Designing a Minibinder for a Sterol-Binding Domain Protein

The target is a sterol-binding domain protein from the Bacteroidota/Chlorobiota group. The site is a largely helical surface rich in methionine, with loops that add some polar side chains. The binder is a 70-residue minibinder with three helices.

Target sequence: MPKYTSIPEVLESYKERFLPDQAAGVEGVVQLNLTGEGGGEYYMVIKDGTLEIKEGKHENPTVTVTTSAENWLKINNGEANPMSLMMMGKLKVSGSLPMAMKFQSLFRMG

Starting binder sequence: MSKEEIIEEMREIFKEFMRLVATGASSEKAEKKLKKFRKLLDELKKRGFSDEEFAKILDRLYPIVVRELR

Predicted structure:
């Protein structure tokens, strides 16, 4: 059974899964645009080893990640690899690709 | 090109793509590699690979490529 069944559950989980040690020296805004049923627009601000999550669109994100809500759930349930989805064209990254890749390392899996 | 040859070329392109991203190289170069990768993906799809089969291949390649880049 998947641990997360909705995007709000995933976003709430980030507070417990965030790894401040891995965020040392990391600063930026990750815009997350999730399409389809249960999706939405969210942005995450990483600064000074902290994480802030807000709903909506940021004026100037460092990177924008666009994929389906379904795919985002699979990623967070360990059922899909975001790099594989990107290579297949099922996850789009606009802006700083290194920041998108670093973002993955800022959270515990599962 | 054989299926095996296509997959091997895709592996090398994926490795180079990851290296370009990791070193902060030009996003233009990384995007060109991604486009080449996707052309080979399309070739495999013409030969009957599904998106699901391809995702499994990439999931197996990813940790190998990451290890090789260390």
């Amino acid at each position: 059974m998947p641990k997360y069944t909705s995007i709000p559950e995933v976003l709430e989980s980030y507070k417990e899964r965030f790894l401040p040690d891995q965020a040392a020296g990391v600063e930026g805004v990750v815009q997350l645009n999730l399409t389809g049923e249960g999706g939405g627009e969210y942005y995450m601000v990483i600064k000074d080893g902290t994480l802030e999550i807000k709903e909506g669109k940021h004026e100037n994100p460092t990177v924008t990640v666009t994929t389906s809500a379904e795919n985002w759930l699979k990623i967070n349930n360990g059922e899909a690899n975001p790099m594989s989805l990107m290579m297949m064209g099922k996850l789009k990254v606009s802006g700083s690709l290194p920041m998108a890749m670093k973002f993955q390392s800022l959270f515990r899996m599962g | 090109m054989s299926k095996e040859e296509i997959i091997e070329e895709m592996r090398e392109i994926f490795k180079e793509f990851m290296r370009l991203v990791a070193t902060g190289a030009s996003s233009e170069k990384a995007e060109k590699k991604l486009k080449k990768f996707r052309k080979l993906l399309d070739e495999l799809k013409k030969r009957g690979f599904s998106d699901e089969e391809f995702a499994k291949i990439l999931d197996r390649l990813y940790p190998i490529v990451v290890r090789e880049l260390r």

No experimental measurements are used here: the structures and the effects on binding are all computational predictions. Each design is made from, and compared with, the best one so far, called the baseline. Mutations always refer to the binder.

Q: What does F37Y, in helix 2, do to the starting binder?

A: It ranks worse. The binder's Phe37 rests against target Met87, whereas the tyrosine version has no reliable placement on the target. Tyrosine adds only a hydroxyl, which may be hard to accommodate without a hydrogen-bond partner in these greasy surroundings.

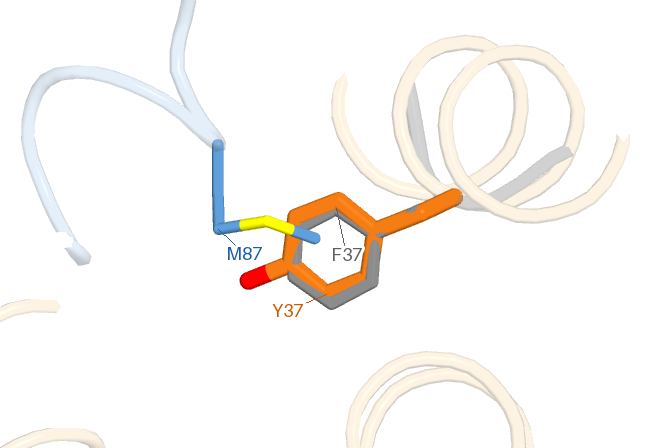
F37Y, overlaid on the earlier design's pose, is shown near target Met87, with the old side chain gray, the new one orange and target residues blue. In every panel, a dashed line is a polar contact in that particular model; some don't hold up in repeat predictions, and the text doesn't count them.

Q: How does F14L+V21S+F37Y+L41N compare with the baseline?

A: The combination is predicted to be harmful. In the baseline, Phe14 covers target Met83 and Met87, Val21 meets Leu97 and Pro98, Phe37 meets Met87, and Leu41 meets Met88. The mutations make these nonpolar side chains smaller or more polar, and the binding arrangement becomes uncertain. F37Y is already unfavorable alone, so the cost of the others is unknown.

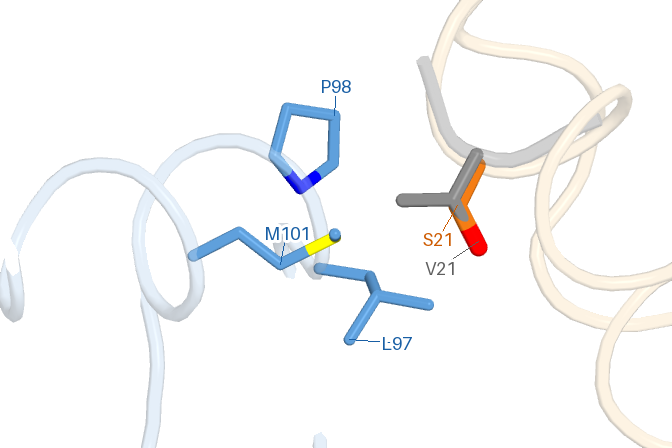
V21S is shown with target Leu97, Pro98 and Met101.

Q: What is the effect of M18S+V21A+L41A+A55L?

A: This design ranks worse, and its position on the target is unclear. Binder Met18, Val21 and Leu41 all shrink, trimming side chains that lie against target Met83, the Leu97 and Pro98 pair, and Met88, respectively. Binder Ala55, which only grazes target Ser84 and Met88, grows. Lost nonpolar contact and new crowding are both possible causes.

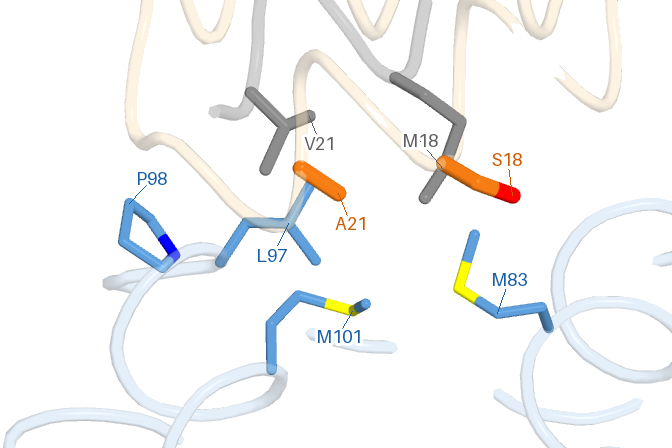
V21A and M18S appear with target Met83, Leu97, Pro98 and Met101.

Q: What happens with R38E, a charge reversal in helix 2?

A: It is predicted to be very harmful. The binder's Arg38 hydrogen-bonds to the backbone of target Met86 and Met87. Arginine can donate hydrogen bonds to backbone carbonyls, while a charged glutamate cannot. No dependable pose emerges, suggesting that the starting arrangement relies on these bonds or tolerates a negative charge here poorly.

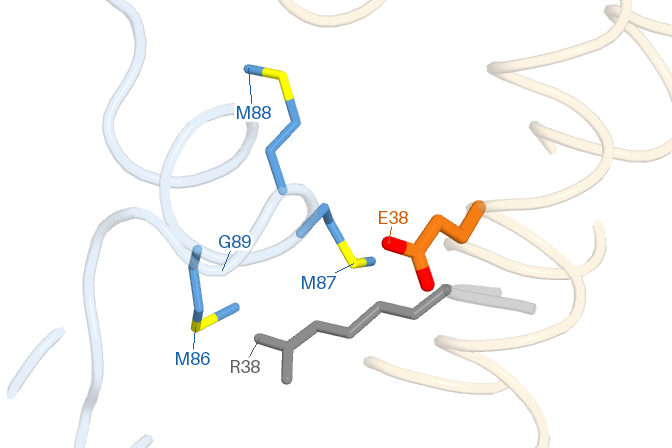
R38E is drawn beside target Met86, Met87, Met88 and Gly89.

Q: How does L41P+F54Y+L58A+Y62I fare?

A: It ranks worse than the baseline. Binder Leu41, Phe54 and Leu58 originally gather around target Met88, with Leu58 also reaching Ser84, and binder Tyr62 lies on target Met83. The variant cannot be placed with confidence. Proline may disrupt helix 2, but the simultaneous mutations in helix 3 prevent assigning blame.

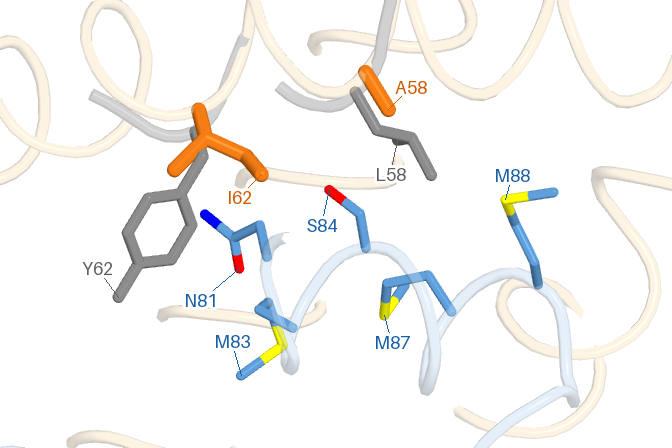
Y62I and L58A, overlaid on the earlier design's pose, are shown with target Asn81, Met83, Ser84, Met87 and Met88.

Q: What does L58G, in helix 3, do?

A: It ranks far better and becomes the baseline. Leu58 lies against target Ser84 and Met88. With glycine there, the pose shifts and the binder's backbone at this position hydrogen-bonds to target Asn81. Glycine usually costs some helix stability, but here the absence of a side chain probably lets helix 3 settle closer to the target.

The shift reaches across the interface. Binder Phe17 leaves target Met86 and Met87 and gains Pro98, binder Leu34 gains Leu97, and binder Phe54 gains Met87 while Phe14 loses it. In this pose, binder Met18 faces target Met101, and binder Arg38 has no consistent partner.

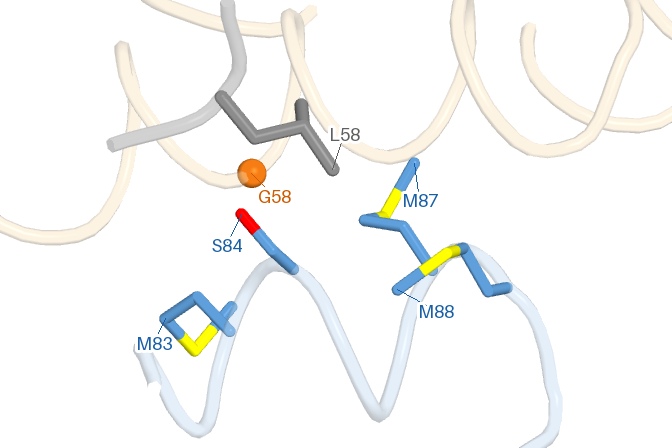
L58G is shown with target Met83, Ser84, Met87 and Met88.

Q: With Gly58 in place, what comes of F14L+F17Y+A30S+F54W?

A: The set is predicted to be strongly harmful. Binder Leu14 only brushes target Met83, which Phe14 covers. Binder Tyr17 trades target Leu97 and Pro98 for Met101, and Ser30 loses alanine's faint contact with Pro98. Binder Trp54 keeps target Met87 and Met88 and adds a hydrogen bond involving backbone with Ser84.

Elsewhere, binder Leu41 reaches target Met87 and binder Tyr62 bonds to Gln104. However, binder Phe37 loses Met87, Ala55 loses Met88, and Asp59 loses its backbone hydrogen bond with Ser84. The new contacts apparently fail to make up for the old ones.

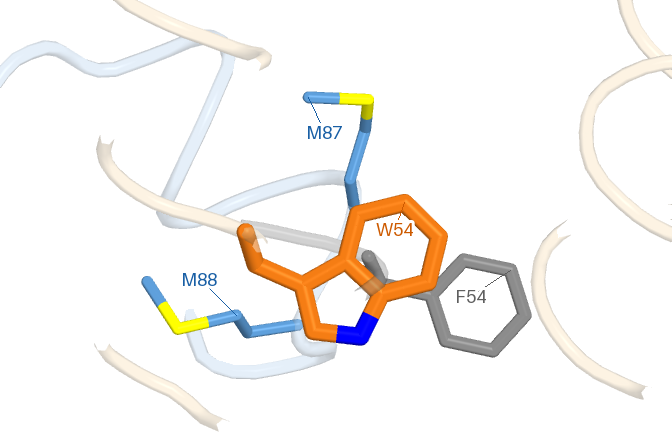
F54W appears alongside target Met87 and Met88.

Q: Where does F37M+F54I+D59N+L61F rank?

A: It ranks far worse, with no trustworthy pose. In the baseline, binder Phe37, Phe54 and Leu61 surround target Met87, with Phe54 also on Met88 and Leu61 on Met83. Binder Asp59 hydrogen-bonds to target Asn81 and Ser84. The mutations reshape the nonpolar cluster and neutralize the aspartate, and either could explain the decline.

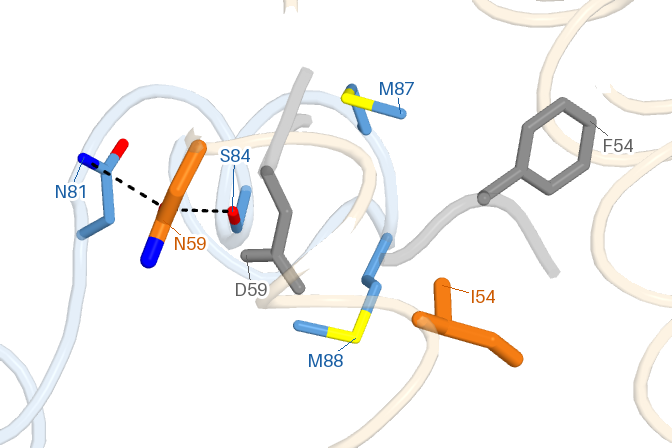
D59N and F54I are drawn with target Asn81, Ser84, Met87 and Met88.

Q: How does the binder respond to M18F, in helix 1?

A: The mutation is predicted to be very harmful. Both side chains contact target Met101. Binder Leu69 loses target Ser105, while binder Leu41 gains Met87, and Tyr62 and Arg70 form hydrogen bonds with Gln104. These changes do not readily explain so large a drop. A rigid ring may simply fit less well than flexible methionine.

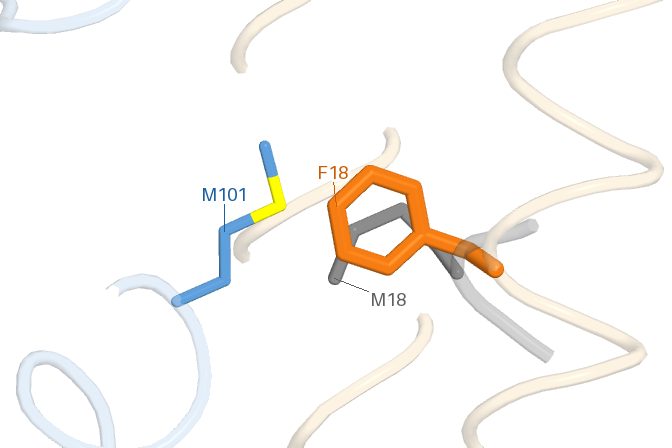
M18F is shown next to target Met101.

Q: What is the result of S26P+R38Q+D51E+Y62V?

A: This design ranks far worse. Binder positions 26 and 38 have no lasting target contact before or after. Binder Glu51 keeps aspartate's contact with target Met88 and adds a salt bridge to Lys90, while binder Phe17 gains Met101 and Leu41 gains Met87. The visible loss is at binder position 62, where tyrosine spans target Asn81, Pro82 and Met83 but valine reaches only Met83. That makes Y62V a suspect, though this design does not isolate it.

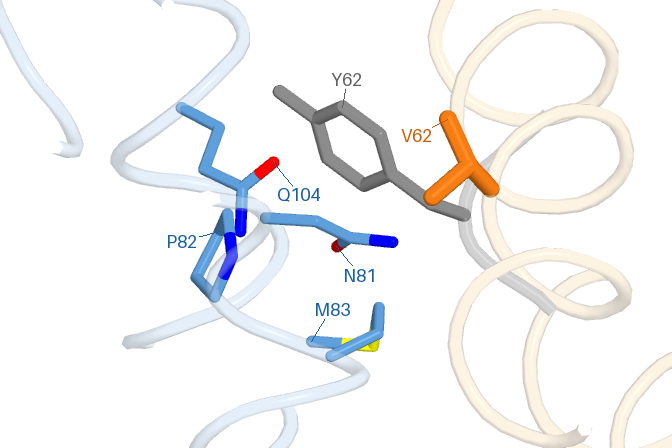
Y62V appears with target Asn81, Pro82, Met83 and Gln104.

Q: What does L34Y, in helix 2, do?

A: It ranks worse. Tyrosine keeps leucine's contact with target Leu97. Binder Phe17 gains target Met101 as binder Val65 loses it, and binder Leu41 gains Met87. The contacts offer no clear cause, although a large ring with a polar tip may suit this nonpolar spot less than an aliphatic side chain does.

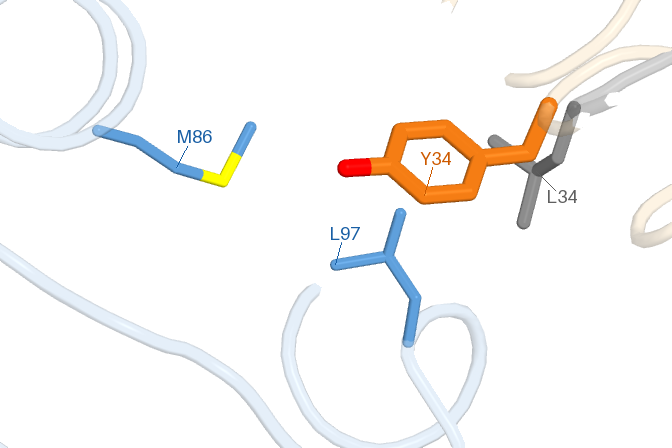
L34Y is drawn near target Met86 and Leu97.

Q: How does F17R+D51G+F54L+D59L compare?

A: Together these mutations are predicted to be highly harmful, and the pose is left unresolved. Binder position 17 becomes charged where it faces target Leu97 and Pro98. Position 51 loses the side chain that meets target Met88, and position 54 loses its ring over Met87 and Met88. Binder Leu59 cannot make aspartate's side-chain hydrogen bonds to target Asn81 and Ser84. Any of these could contribute.

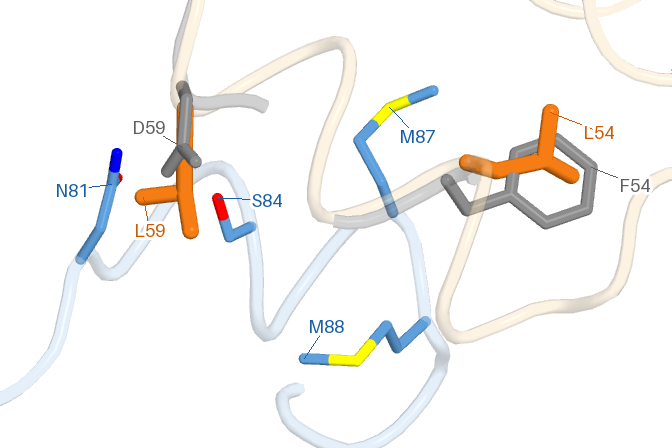
D59L and F54L, overlaid on the earlier design's pose, are shown with target Asn81, Ser84, Met87 and Met88.

Q: What is the result of S27D+L34V+R38Q+D51E?

A: It ranks better, so all four mutations join L58G in the baseline. Binder Glu51 keeps target Met88, lies against Lys90 and forms a salt bridge with it. Glutamate's extra length plausibly restores a pairing that Asp51 makes only in the starting pose. Binder Val34 retains target Leu97, Asp27 comes into light contact with Ser96 and Pro98, and Gln38 stays uninvolved. Binder Phe17 gains target Met101 while Val65 loses it.

No single mutation can take the credit. R38Q and D51E also occur in S26P+R38Q+D51E+Y62V, so they do not guarantee an improvement.

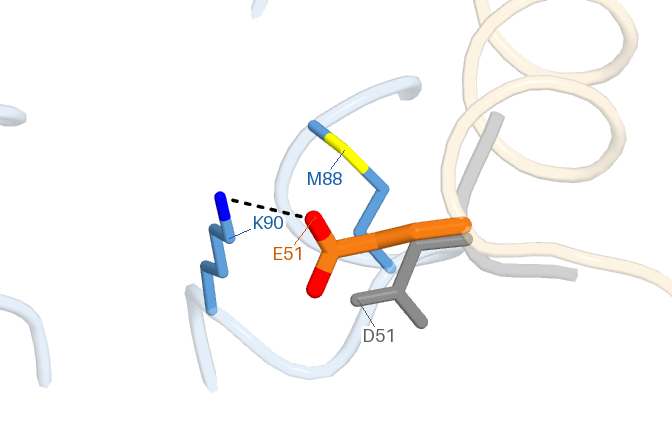
D51E is shown with target Met88 and Lys90.

Q: From this baseline, how does E51S+G58N+D59S+Y62I fare?

A: It ranks far worse and has no well-defined placement. Serine at binder position 51 cannot form the salt bridge to target Lys90. Asparagine adds bulk where Gly58 skims target Asn81, Met83, Ser84 and Met87. Binder Asp59, bonded to Asn81 and Ser84, is shortened, and the Tyr62 ring over Asn81, Pro82 and Met83 is removed. The fit of helix 3 probably suffers in several places.

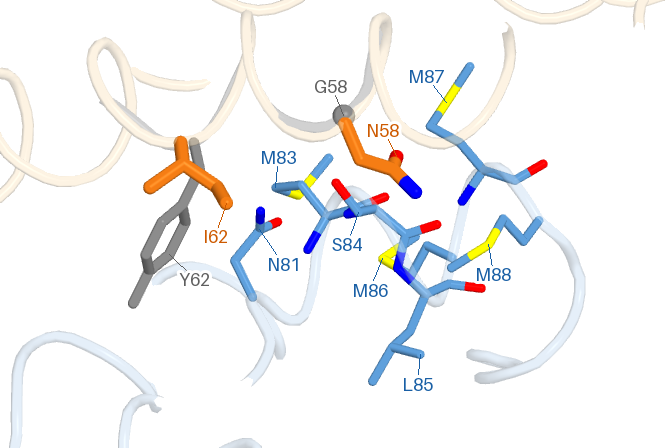
Y62I and G58N, overlaid on the earlier design's pose, appear with target Asn81 and the stretch from Met83 to Met88.

Q: What does M18F do on the current baseline?

A: Again it is predicted to be very harmful. Phenylalanine still meets target Met101, and the contacts do not explain the decline. The same result in both backgrounds supports a preference for methionine over phenylalanine here.

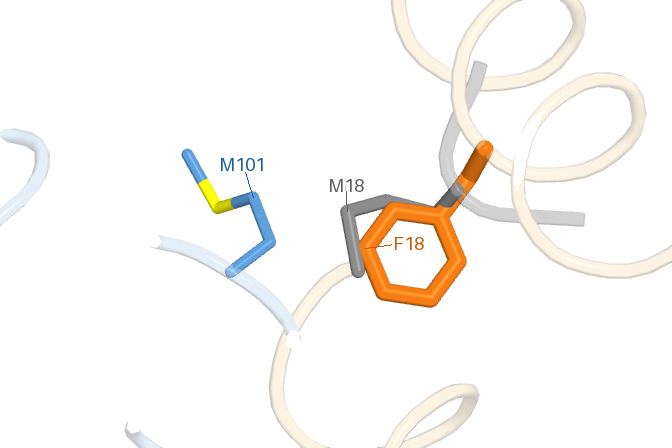
M18F is drawn with target Met101.

Q: What happens with Y62V by itself?

A: It ranks far worse. The binder's Tyr62 covers target Asn81, Pro82 and Met83, and with valine the pose becomes doubtful. A short, branched side chain probably cannot replace the broad ring. This strengthens the case against Y62V in the earlier combination and is consistent with both designs containing Y62I.

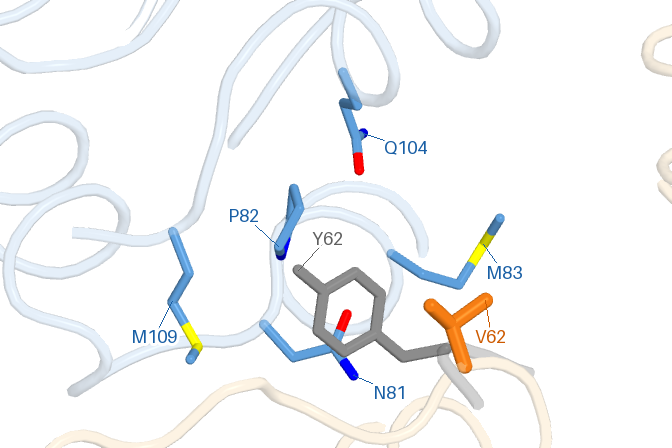
Y62V is shown with target Asn81, Pro82, Met83, Gln104 and Met109.

Q: What is the effect of I7T, in helix 1?

A: It is predicted to be harmless, ranking about the same, and is not carried forward. Neither isoleucine nor threonine makes a consistent target contact here, which probably explains the tolerance.

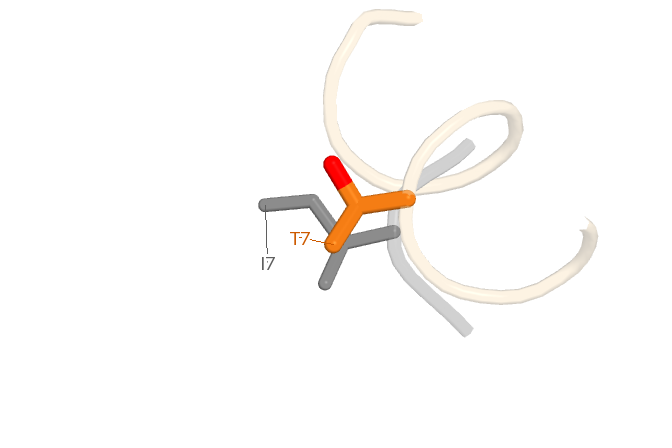
I7T is shown with no target residue close enough to draw.

The best design overall carries S27D+L34V+R38Q+D51E+L58G. It ranks far better than the start, and its interface is predicted with confidence.

Final binder sequence: MSKEEIIEEMREIFKEFMRLVATGASDEKAEKKVKKFQKLLDELKKRGFSEEEFAKIGDRLYPIVVRELR

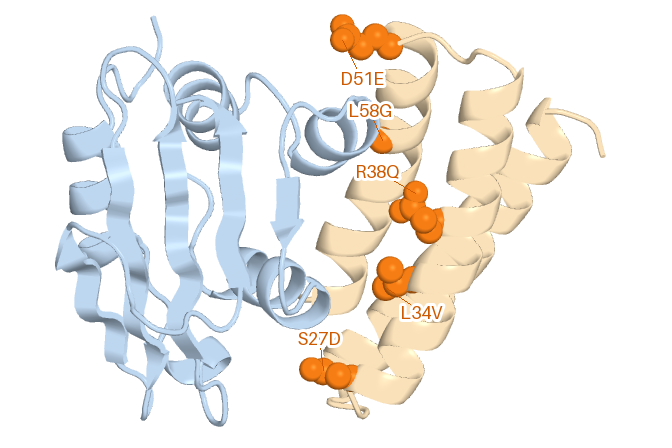
The whole final complex is shown with the target pale blue, the binder pale orange and the side chains that differ from the start as orange spheres.

For this target, the predictions favor a close-fitting nonpolar surface with a few well-placed polar groups. Binder Phe14, Leu61, Tyr62 and Val65 cover target Met83, while binder Phe37, Phe54 and Ile57 cover Met87, and Phe54 and Ala55 meet Met88. Binder Phe17, Met18, Val21, Val34 and Leu69 cover the patch formed by target Leu97, Pro98 and Met101.

The clearest preferences are glycine at binder position 58, tyrosine's ring at 62, flexible methionine at 18 and a plain phenyl ring at 37. The modelled interface also uses Asp59 to bond with target Asn81 and Ser84, and Glu51 to pair with Lys90, though neither is tested alone.

The predictions argue against a bulky side chain at binder position 58, valine at 62, phenylalanine at 18, tyrosine at 34 and, in the starting pose, tyrosine at 37 or glutamate at 38. They favor keeping the fit around the target's methionines over adding new contacts at its expense.